# A nanobody against a MarR family transcriptional regulator

The target was a DNA-binding transcriptional regulator of the MarR family.

Target sequence: MASTATAAGDSGGRNWTFLTNHGHVLLAIARDPTARLRDVAAEVGVTERAAQAIVADLEAGGYLQRTRVGRRNEYTLNPAGHFRHPAEADRQVGDLLALFAETPAEETARRS

Starting nanobody, numbered sequentially rather than by an antibody scheme: EVQLVESGGGVVQPGGSLRLSCAASGFTGSTRMFSWVRQAPGKGPEWVSSIFWNDDRKYYADSVKGRFTISRDNSKNTLYLQMNSLRPEDTALYYCAREFFFFIKIRNKSSQGTLVTVSS

Folding the sequences together gives this model.
């Protein structure tokens, strides 16, 4: 395994986040199921190639489907899919998606 | 602007039934999936059910499967949630949504949800 990411991104301490990039891509697509892949990649902070690989993983796992509509992809999420890690496997990803939904009041305040 | 208006909530005893409605205006033909999400007092939001616009694929949270039925009437741009065999833990404010997170891109004014209270 190459350590290039550590050397490139290390700024003096271990840099980590609670969600993997698979989680971040799933959430970005949930926010806009018609998003261009390059915009998803930019939002998540990965290359377009990495975002493509992640989308392929999510599709193979049954968490989303891609449909070509003209020159762009549209995505359909499967909220009933279970988490992959055995520790959370009795839970469904619809709860993850719902957790990051904003109430109308919170959305309005953030946008203003 | 897209507007979703929930209705049909109320107070029922355990074992009772309610039918929730979600009337959509402004935006219905391009949406591929609608969902019901609920939030109990003091808890985070919980996904309940989703339905595809173009076919009858339906998804349910394990906690409501067999008791709740999601449906739609495309001619009325209306989404329904039939809730049977209601339990106290179903008490919550219920919301409908186009896809998940689509509200971030489309202002959703006055979405108050509809309150369901199940108590004896």
């Amino acid at each position: 395994m190459a350590s290039t990411a550590t050397a490139a991104g290390d700024s003096g301490g271990r840099n980590w986040t609670f969600l993997t990039n698979h989680g971040h891509v799933l959430l970005a697509i949930a926010r806009d199921p018609t998003a261009r892949l390059r915009d998803v990649a930019a939002e998540v902070g990965v290359t377009e190639r990495a975002a493509q690989a992640i989308v392929a993983d999510l599709e193979a796992g049954g968490y989303l489907q891609r449909t070509r509509v003209g020159r762009r992809n549209e995505y359909t999420l499967n909220p009933a899919g279970h988490f992959r890690h055995p520790a959370e496997a009795d839970r469904q990803v619809g709860d993850l998606l719902a957790l990051f939904a904003e109430t109308p009041a919170e959305e309005t305040a953030r946008r203003s | 602007e897209v507007q979703l208006v929930e209705s049909g909530g109320g107070v029922v005893q355990p074992g009772g039934s309610l039918r929730l409605s979600c009337a959509a205006s402004g935006f219905t033909g391009s949406t591929r999936m609608f969902s019901w999400v609920r939030q109990a007092p003091g808890k985070g939001p919980e996904w309940v059910s989703s339905i595809f616009w173009n076919d009858d694929r339906k998804y349910y949270a394990d906690s409501v499967k067999g008791r709740f039925t999601i449906s739609r009437d495309n001619s009325k741009n209306t989404l329904y949630l039939q809730m049977n065999s209601l339990r106290p833990e179903d008490t919550a404010l219920y919301y409908c949504a186009r896809e998940f997170f689509f509200f971030i891109k489309i202002r959703n004014k006055s979405s108050q949800g509809t309150l369901v209270t199940v108590s004896s």

All structures and binding outcomes here were predicted by computation, not measured.

## The start of CDR3 and its neighbours

The first variant changed binder Glu99 to Phe, and predicted affinity decreased relative to the starting design, which remained the baseline. The glutamate had rested against target Pro33. An aromatic ring can stack well on proline, but this variant could not be placed on the target with any confidence.

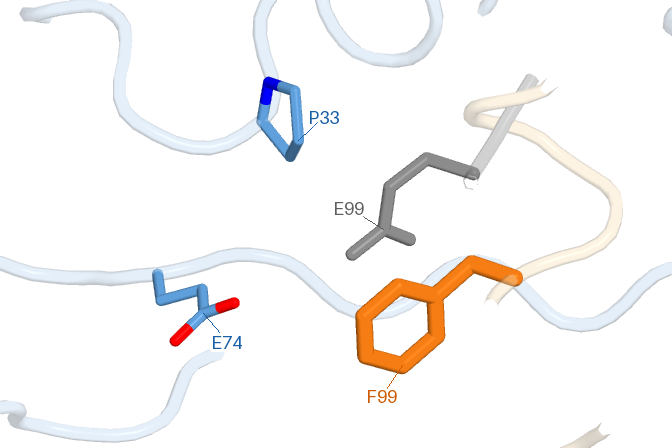
Glu99 to Phe, with the old side chain in gray, the new one in orange, and target Pro33 and Glu74 in blue. Dashes in these pictures mark polar contacts in a single prediction; the discussion ignores those that don't recur across predictions.

The binder was next modified by Arg32 to Tyr, Phe100 to Thr and Phe101 to Leu, and its computed affinity fell. Arg32 had made a salt bridge to target Glu74 and hydrogen bonds to target Thr76 and the Tyr75 backbone; tyrosine only lay against target Pro33. The pose shifted, and the phenylalanines' packing on target Pro79, Leu97 and Ala101 disappeared. Either the polar or the hydrophobic losses could have been responsible.

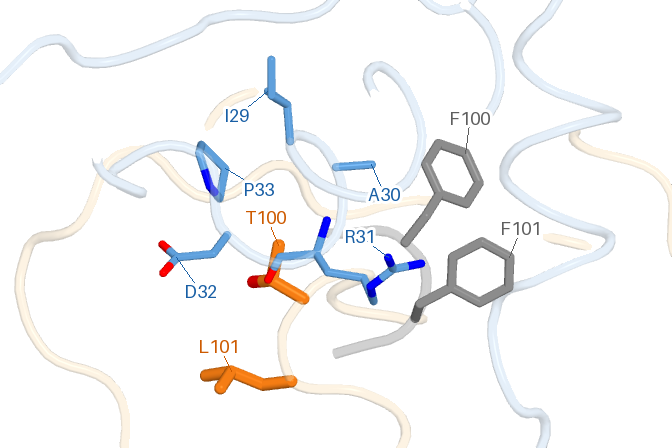
Phe100 to Thr and Phe101 to Leu near target Ala30, Arg31 and Pro33, with the old binder laid onto the new pose.

The Glu99 to Tyr substitution greatly reduced predicted affinity. As with phenylalanine, no reliable complex emerged, suggesting that the site beside target Pro33 either needed the acid or could not accommodate a large ring.

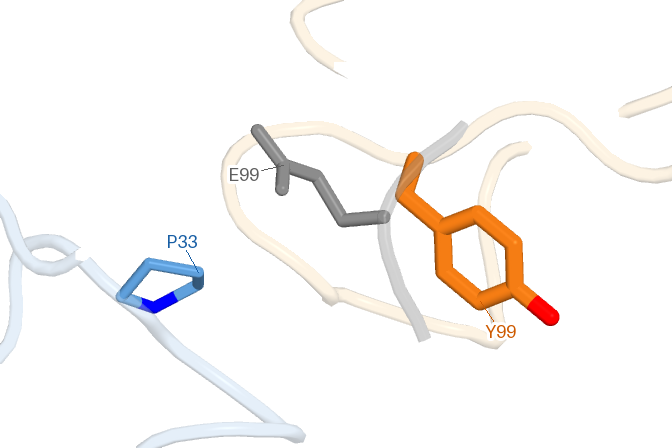
Glu99 to Tyr beside target Pro33.

For Ser50 to Tyr, Phe101 to Thr and Phe103 to Pro, binding was expected to fall. Tyr50 reached target Leu77 and Pro79, where serine had only grazed the proline, but Thr101 gave up the packing on target Leu97 and Ala101, and the binder moved. Position 103 had no stable contact either way, although proline may have constrained the loop.

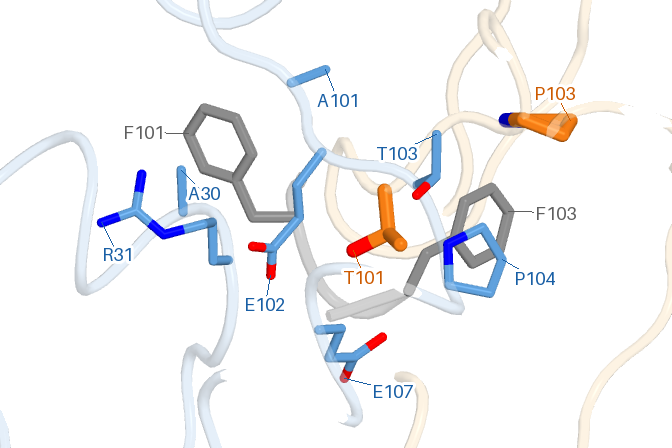
Phe101 to Thr and Phe103 to Pro near target Arg31, Ala101, Glu102 and Glu107.

## The middle of CDR3

The Ile104 to Arg variant, also built from the starting design, was predicted to be the stronger binder and became the baseline. Neither residue held a steady contact with the target. Elsewhere, binder Phe102 gained packing on target Ala101, while binder Phe101 left target Leu97 and binder Arg32 lost some of its contacts. These changes did not readily explain the gain. Arginine may have suited an exposed position near target Glu102 and Glu107 better than a hydrophobic residue did.

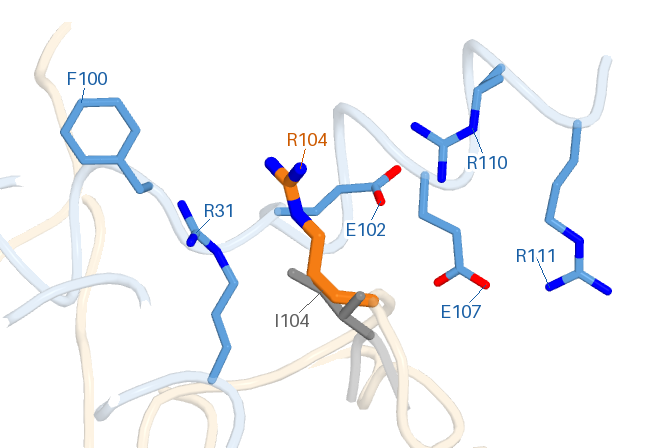
Ile104 to Arg with target Glu102, Glu107 and Arg110.

Combining Ser50 to Asp, Phe102 to His and Arg104 to Lys greatly weakened the modelled interaction, and no dependable pose remained. Lysine preserved the charge at 104, so the likelier causes were a carboxylate next to target Pro79 or a more polar ring against target Ala101, though the mutations were not separated.

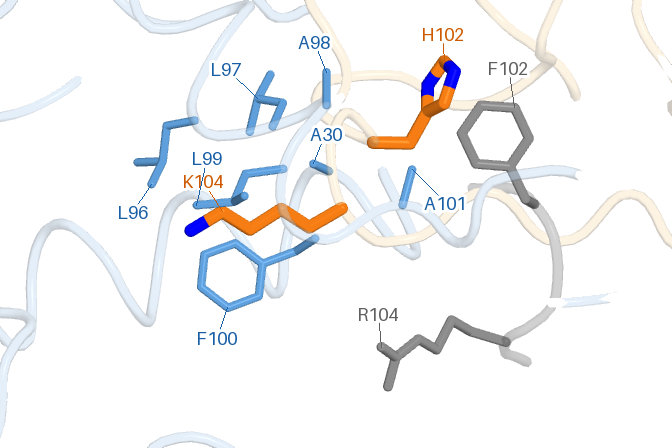
Phe102 to His and Arg104 to Lys near target Leu97, Ala98 and Ala101, with the variant laid onto the earlier pose.

Following Phe52 to Asn, Phe101 to Arg and Phe103 to Leu, predicted affinity increased, and all three were carried into the baseline alongside Arg104. Asn52 replaced ring packing on target Thr76 with a hydrogen bond, a natural match for a hydroxyl-bearing residue. In a shifted pose, position 101 moved from target Arg31 to target Glu102, although its new charge lay near target Arg110. Leu103 packed along target Glu102, Thr103 and Pro104, and both it and binder Phe102 gained backbone hydrogen bonds to that glutamate. The loop seemed better seated, but no single mutation could be credited.

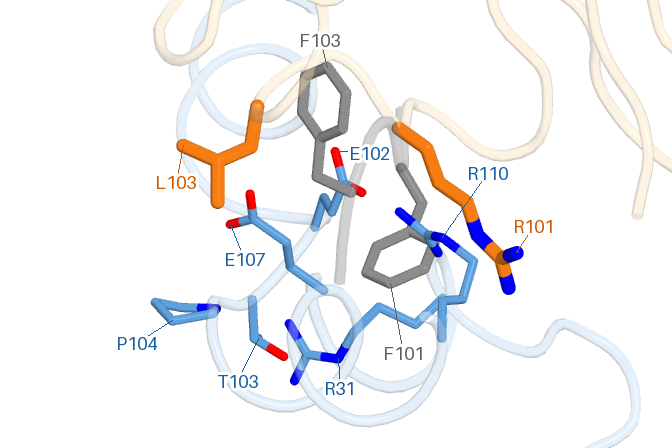
Phe103 to Leu and Phe101 to Arg near target Glu102, Thr103, Pro104 and Arg110, with the old binder laid onto the new pose.

## The CDR2 face and adjoining loops

With Ser50 to Arg, Glu99 to Arg and Arg101 to Gly, computed affinity fell steeply. There was no trustworthy complex to inspect. The mutations put long cationic side chains where the baseline approached target Pro79 and Pro33, and removed the one lying on target Glu102; any of these could have been costly.

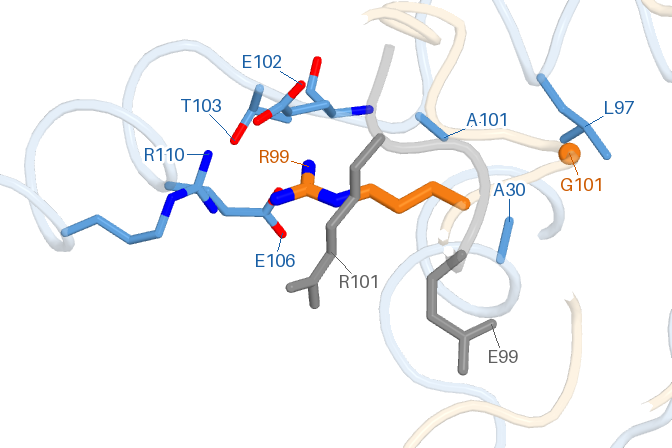
Arg101 to Gly and Glu99 to Arg near target Ala30, Glu102 and Arg110, with the variant laid onto the earlier pose.

The substitutions Arg32 to Tyr, Asn52 to His and Leu103 to His sharply reduced predicted affinity and left the binding mode unresolved. Tyrosine could not keep the salt bridge to target Glu74. The histidines may also have been poor replacements for a compact amide at target Thr76 and an aliphatic side chain at target Pro104.

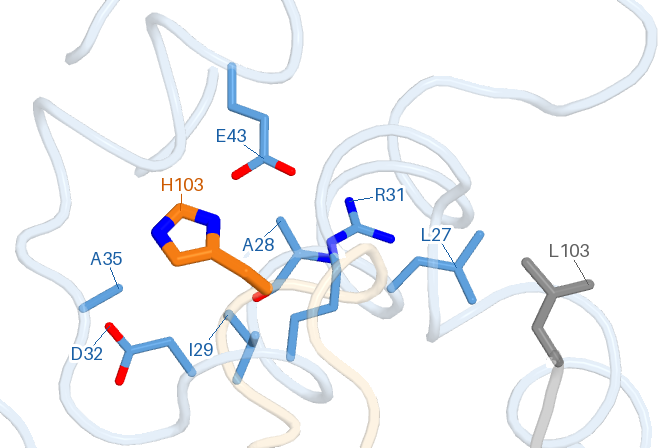
Leu103 to His near target Ile29, Arg31 and Asp32, with the variant laid onto the earlier pose.

For Asn52 to Leu, Tyr59 to Ile and Glu99 to Lys, the model expected a large fall in binding and found no convincing placement. Tyr59 had covered target Asn78, Pro79 and Ala80 while hydrogen bonding to the backbone of target Leu77. Aliphatic side chains could supply neither that bond nor the one from Asn52 to target Thr76, and lysine reversed the charge at 99.

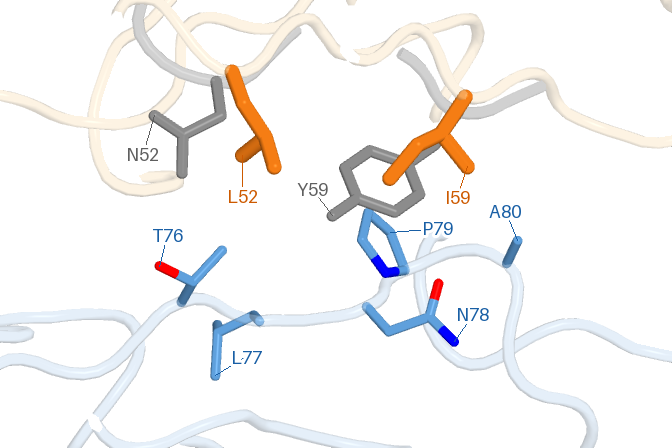
Tyr59 to Ile and Asn52 to Leu along target Thr76 through Ala80.

The variant carrying Ser50 to Tyr, Phe100 to Leu and Arg104 to Tyr was predicted to be much the weaker binder, with no well-defined pose. In the baseline, Phe100 lay on target Pro79 and Leu97, and Arg104 now packed against target Glu107 and Arg110 with a backbone hydrogen bond to target Glu102. The mutations may have disturbed both patches at once.

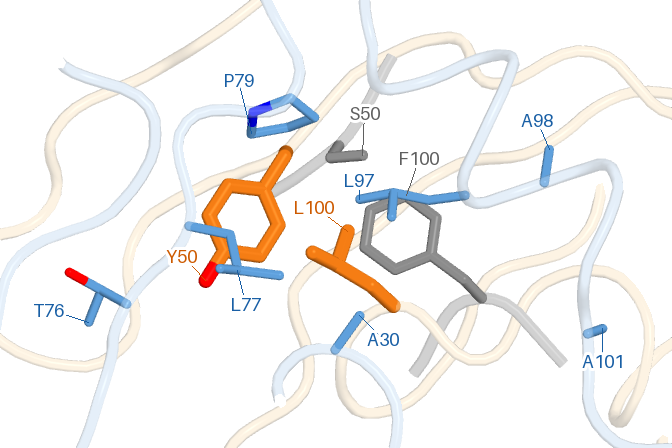
Phe100 to Leu and Ser50 to Tyr around target Leu77, Pro79 and Leu97.

## CDR3 and the target's C-terminal segment

Together, Glu99 to His, Phe102 to Leu and Arg104 to Phe severely weakened the predicted interaction. Phe102 had rested on target Ala98, and the other two mutations removed charges near target Pro33 and Glu107. The variant's position was too uncertain to show which loss mattered.

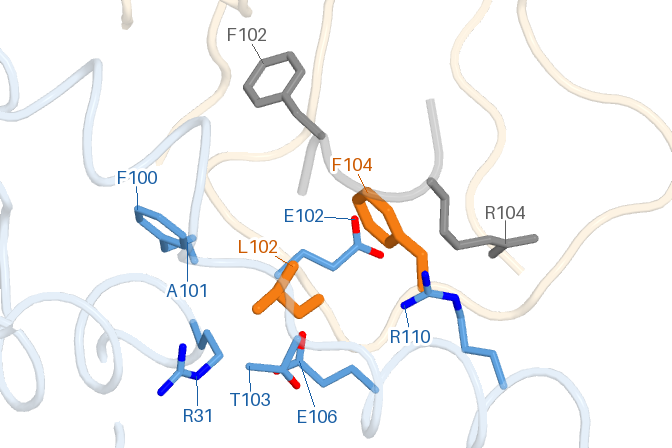
Arg104 to Phe and Phe102 to Leu near target Ala101, Glu102 and Arg110, with the variant laid onto the earlier pose.

After Tyr59 to Ala, Arg104 to Leu and Asn108 to Arg, computed affinity dropped far below the baseline. Alanine only brushed target Ala80, leaving most of the tyrosine's footprint uncovered. Leu104 and Arg108 scarcely reached target Glu107, which had packed with Arg104 and hydrogen bonded to Asn108. The pose shifted, with contacts thinned in two separate regions.

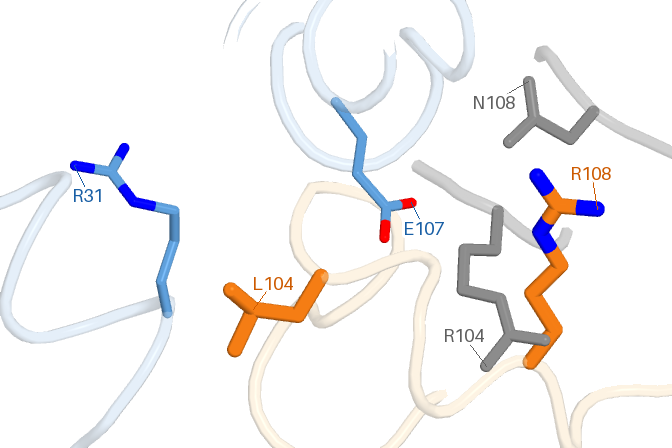
Arg104 to Leu and Asn108 to Arg near target Arg31 and Glu107, with the old binder laid onto the new pose.

The binder was then modified by Arg101 to Gly alone, and its predicted affinity fell a long way. Packing on target Glu102 gave way to glancing contact with target Ala30 and Arg31. As the pose changed, binder Phe102 and Leu103 lost their backbone hydrogen bonds to that glutamate. The arginine probably helped hold its neighbours in register, which a flexible glycine could not do.

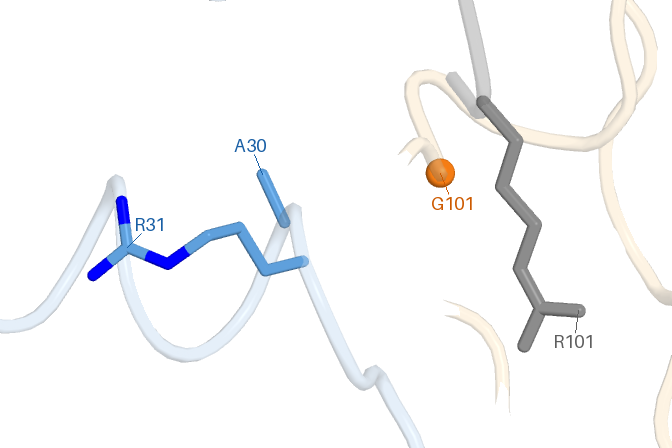
Arg101 to Gly beside target Ala30 and Arg31, with the old binder laid onto the new pose.

The mutations Glu99 to Thr, Phe100 to Leu and Arg104 to Met greatly reduced modelled affinity. Thr99 lost target Pro33, Leu100 kept target Leu97 but exchanged target Pro79 for Ala30, and Met104 retained only the packing on target Glu107. A new salt bridge from binder Arg101 to target Glu107 was evidently not enough to compensate.

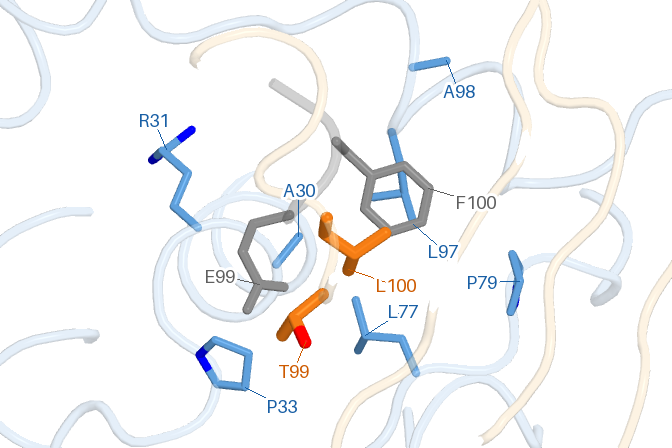
Phe100 to Leu and Glu99 to Thr among target Ala30, Pro33, Pro79 and Leu97.

For Lys105 to Ser, binding was expected to fall. Neither side chain engaged the target consistently, so direct contacts offered no explanation. Binder Arg101 came off target Glu102 and binder Arg32 off target Pro33, hinting at an indirect effect through loop shape or overall charge.

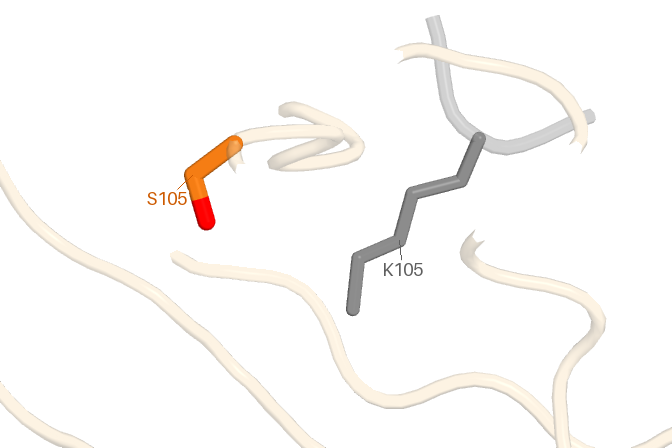
Lys105 to Ser, with the old binder laid onto the new pose and no target residue close enough to draw.

## The flanks of the CDR3 site

The Glu99 to Ile variant was predicted to bind far more weakly than the baseline. The isoleucine itself looked comfortable, nestling among target Ala30, Arg31, Leu97, Phe100 and Ala101. However, the binder moved, and its own Phe100 lost target Pro79 and Leu97, while binder Tyr60 lost a backbone hydrogen bond to target Gln92. The new hydrophobic contacts seem to have displaced more valuable ones.

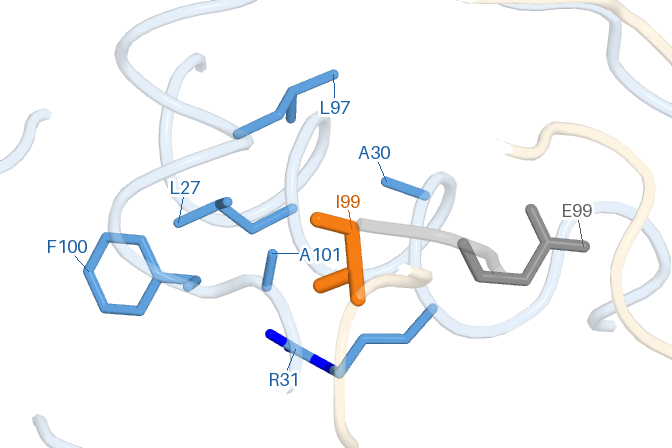
Glu99 to Ile among target Ala30, Arg31, Leu97, Phe100 and Ala101, with the old binder laid onto the new pose.

Changing Arg57 to Glu, Arg101 to His and Phe102 to Leu weakened the computed interaction. Glu57 did not keep the hydrogen bond to target Gln65. In an altered pose, His101 left target Glu102 and bonded to the backbone of target Arg31, while Leu102 lost the packing on target Ala98. The backbone bonds from binder positions 102 and 103 to target Glu102 went too.

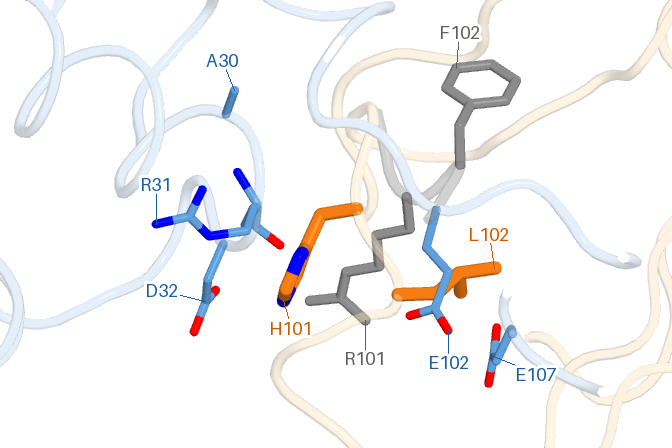
Arg101 to His and Phe102 to Leu near target Arg31 and Glu102, with the old binder laid onto the new pose.

Following Arg101 to Thr, Arg104 to Gly and Asn108 to Gly, predicted affinity decreased against the baseline. The binder shifted, Thr101 only skimmed target Ala30, Arg31 and Ala101, and the glycines gave up the contacts with target Glu107. Smaller side chains and a looser backbone probably left the loop less able to follow this stretch of the target.

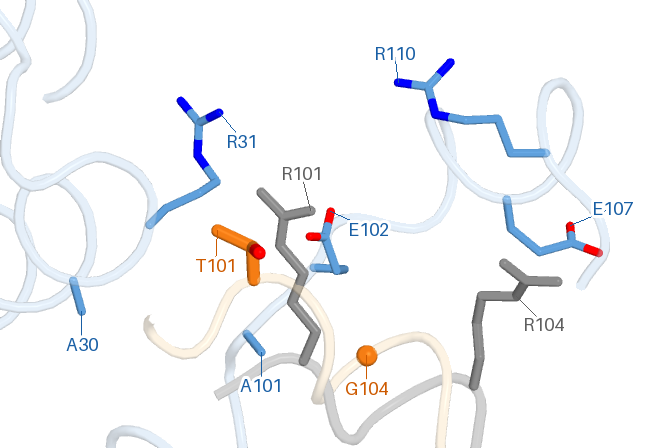
Arg101 to Thr and Arg104 to Gly near target Arg31, Glu102, Glu107 and Arg110.

## The interface as a whole

The best design combined Phe52 to Asn, Phe101 to Arg, Phe103 to Leu and Ile104 to Arg. It was predicted to bind far better than the starting nanobody, with a confidently modelled interface.

Final sequence: EVQLVESGGGVVQPGGSLRLSCAASGFTGSTRMFSWVRQAPGKGPEWVSSINWNDDRKYYADSVKGRFTISRDNSKNTLYLQMNSLRPEDTALYYCAREFRFLRKIRNKSSQGTLVTVSS

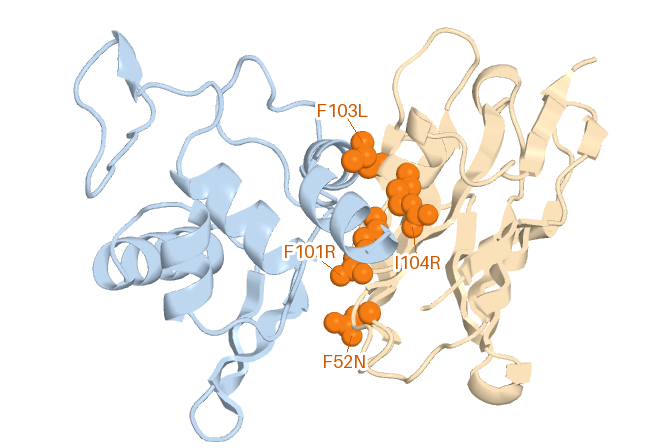
The final complex, with the target in pale blue, the binder in pale orange and the side chains that differ from the start as orange spheres.

The predictions favored aromatic cover around target Pro79, supplied by binder Trp47, Tyr59 and Phe100, with polar partners around it: binder Arg32 for target Glu74, binder Asn52 for target Thr76, binder Arg57 for target Gln65, and binder Asp62 for target His82 and Gln92. Binder Trp47 and Asp62 were never varied and the others changed only in combinations, so their individual importance remained an inference.

They also favored a CDR3 that offered the backbone of positions 102 to 104 to target Glu102, with binder Phe102 on target Ala98, binder Leu103 on target Pro104, and binder Arg107 and Asn108 meeting target Glu107. Single mutations supported long, basic side chains in this loop: arginine over glycine at 101, arginine over isoleucine at 104, and lysine over serine at 105, despite the nearby positive charge of target Arg110.

The clearest thing to avoid was replacing binder Glu99. Its only steady contact was with target Pro33, yet every variant that changed it fared worse. The predictions also went against every variant that enlarged binder Ser50, though none did so in isolation, and against new packing gained at the expense of the contacts around target Pro79 and Glu102.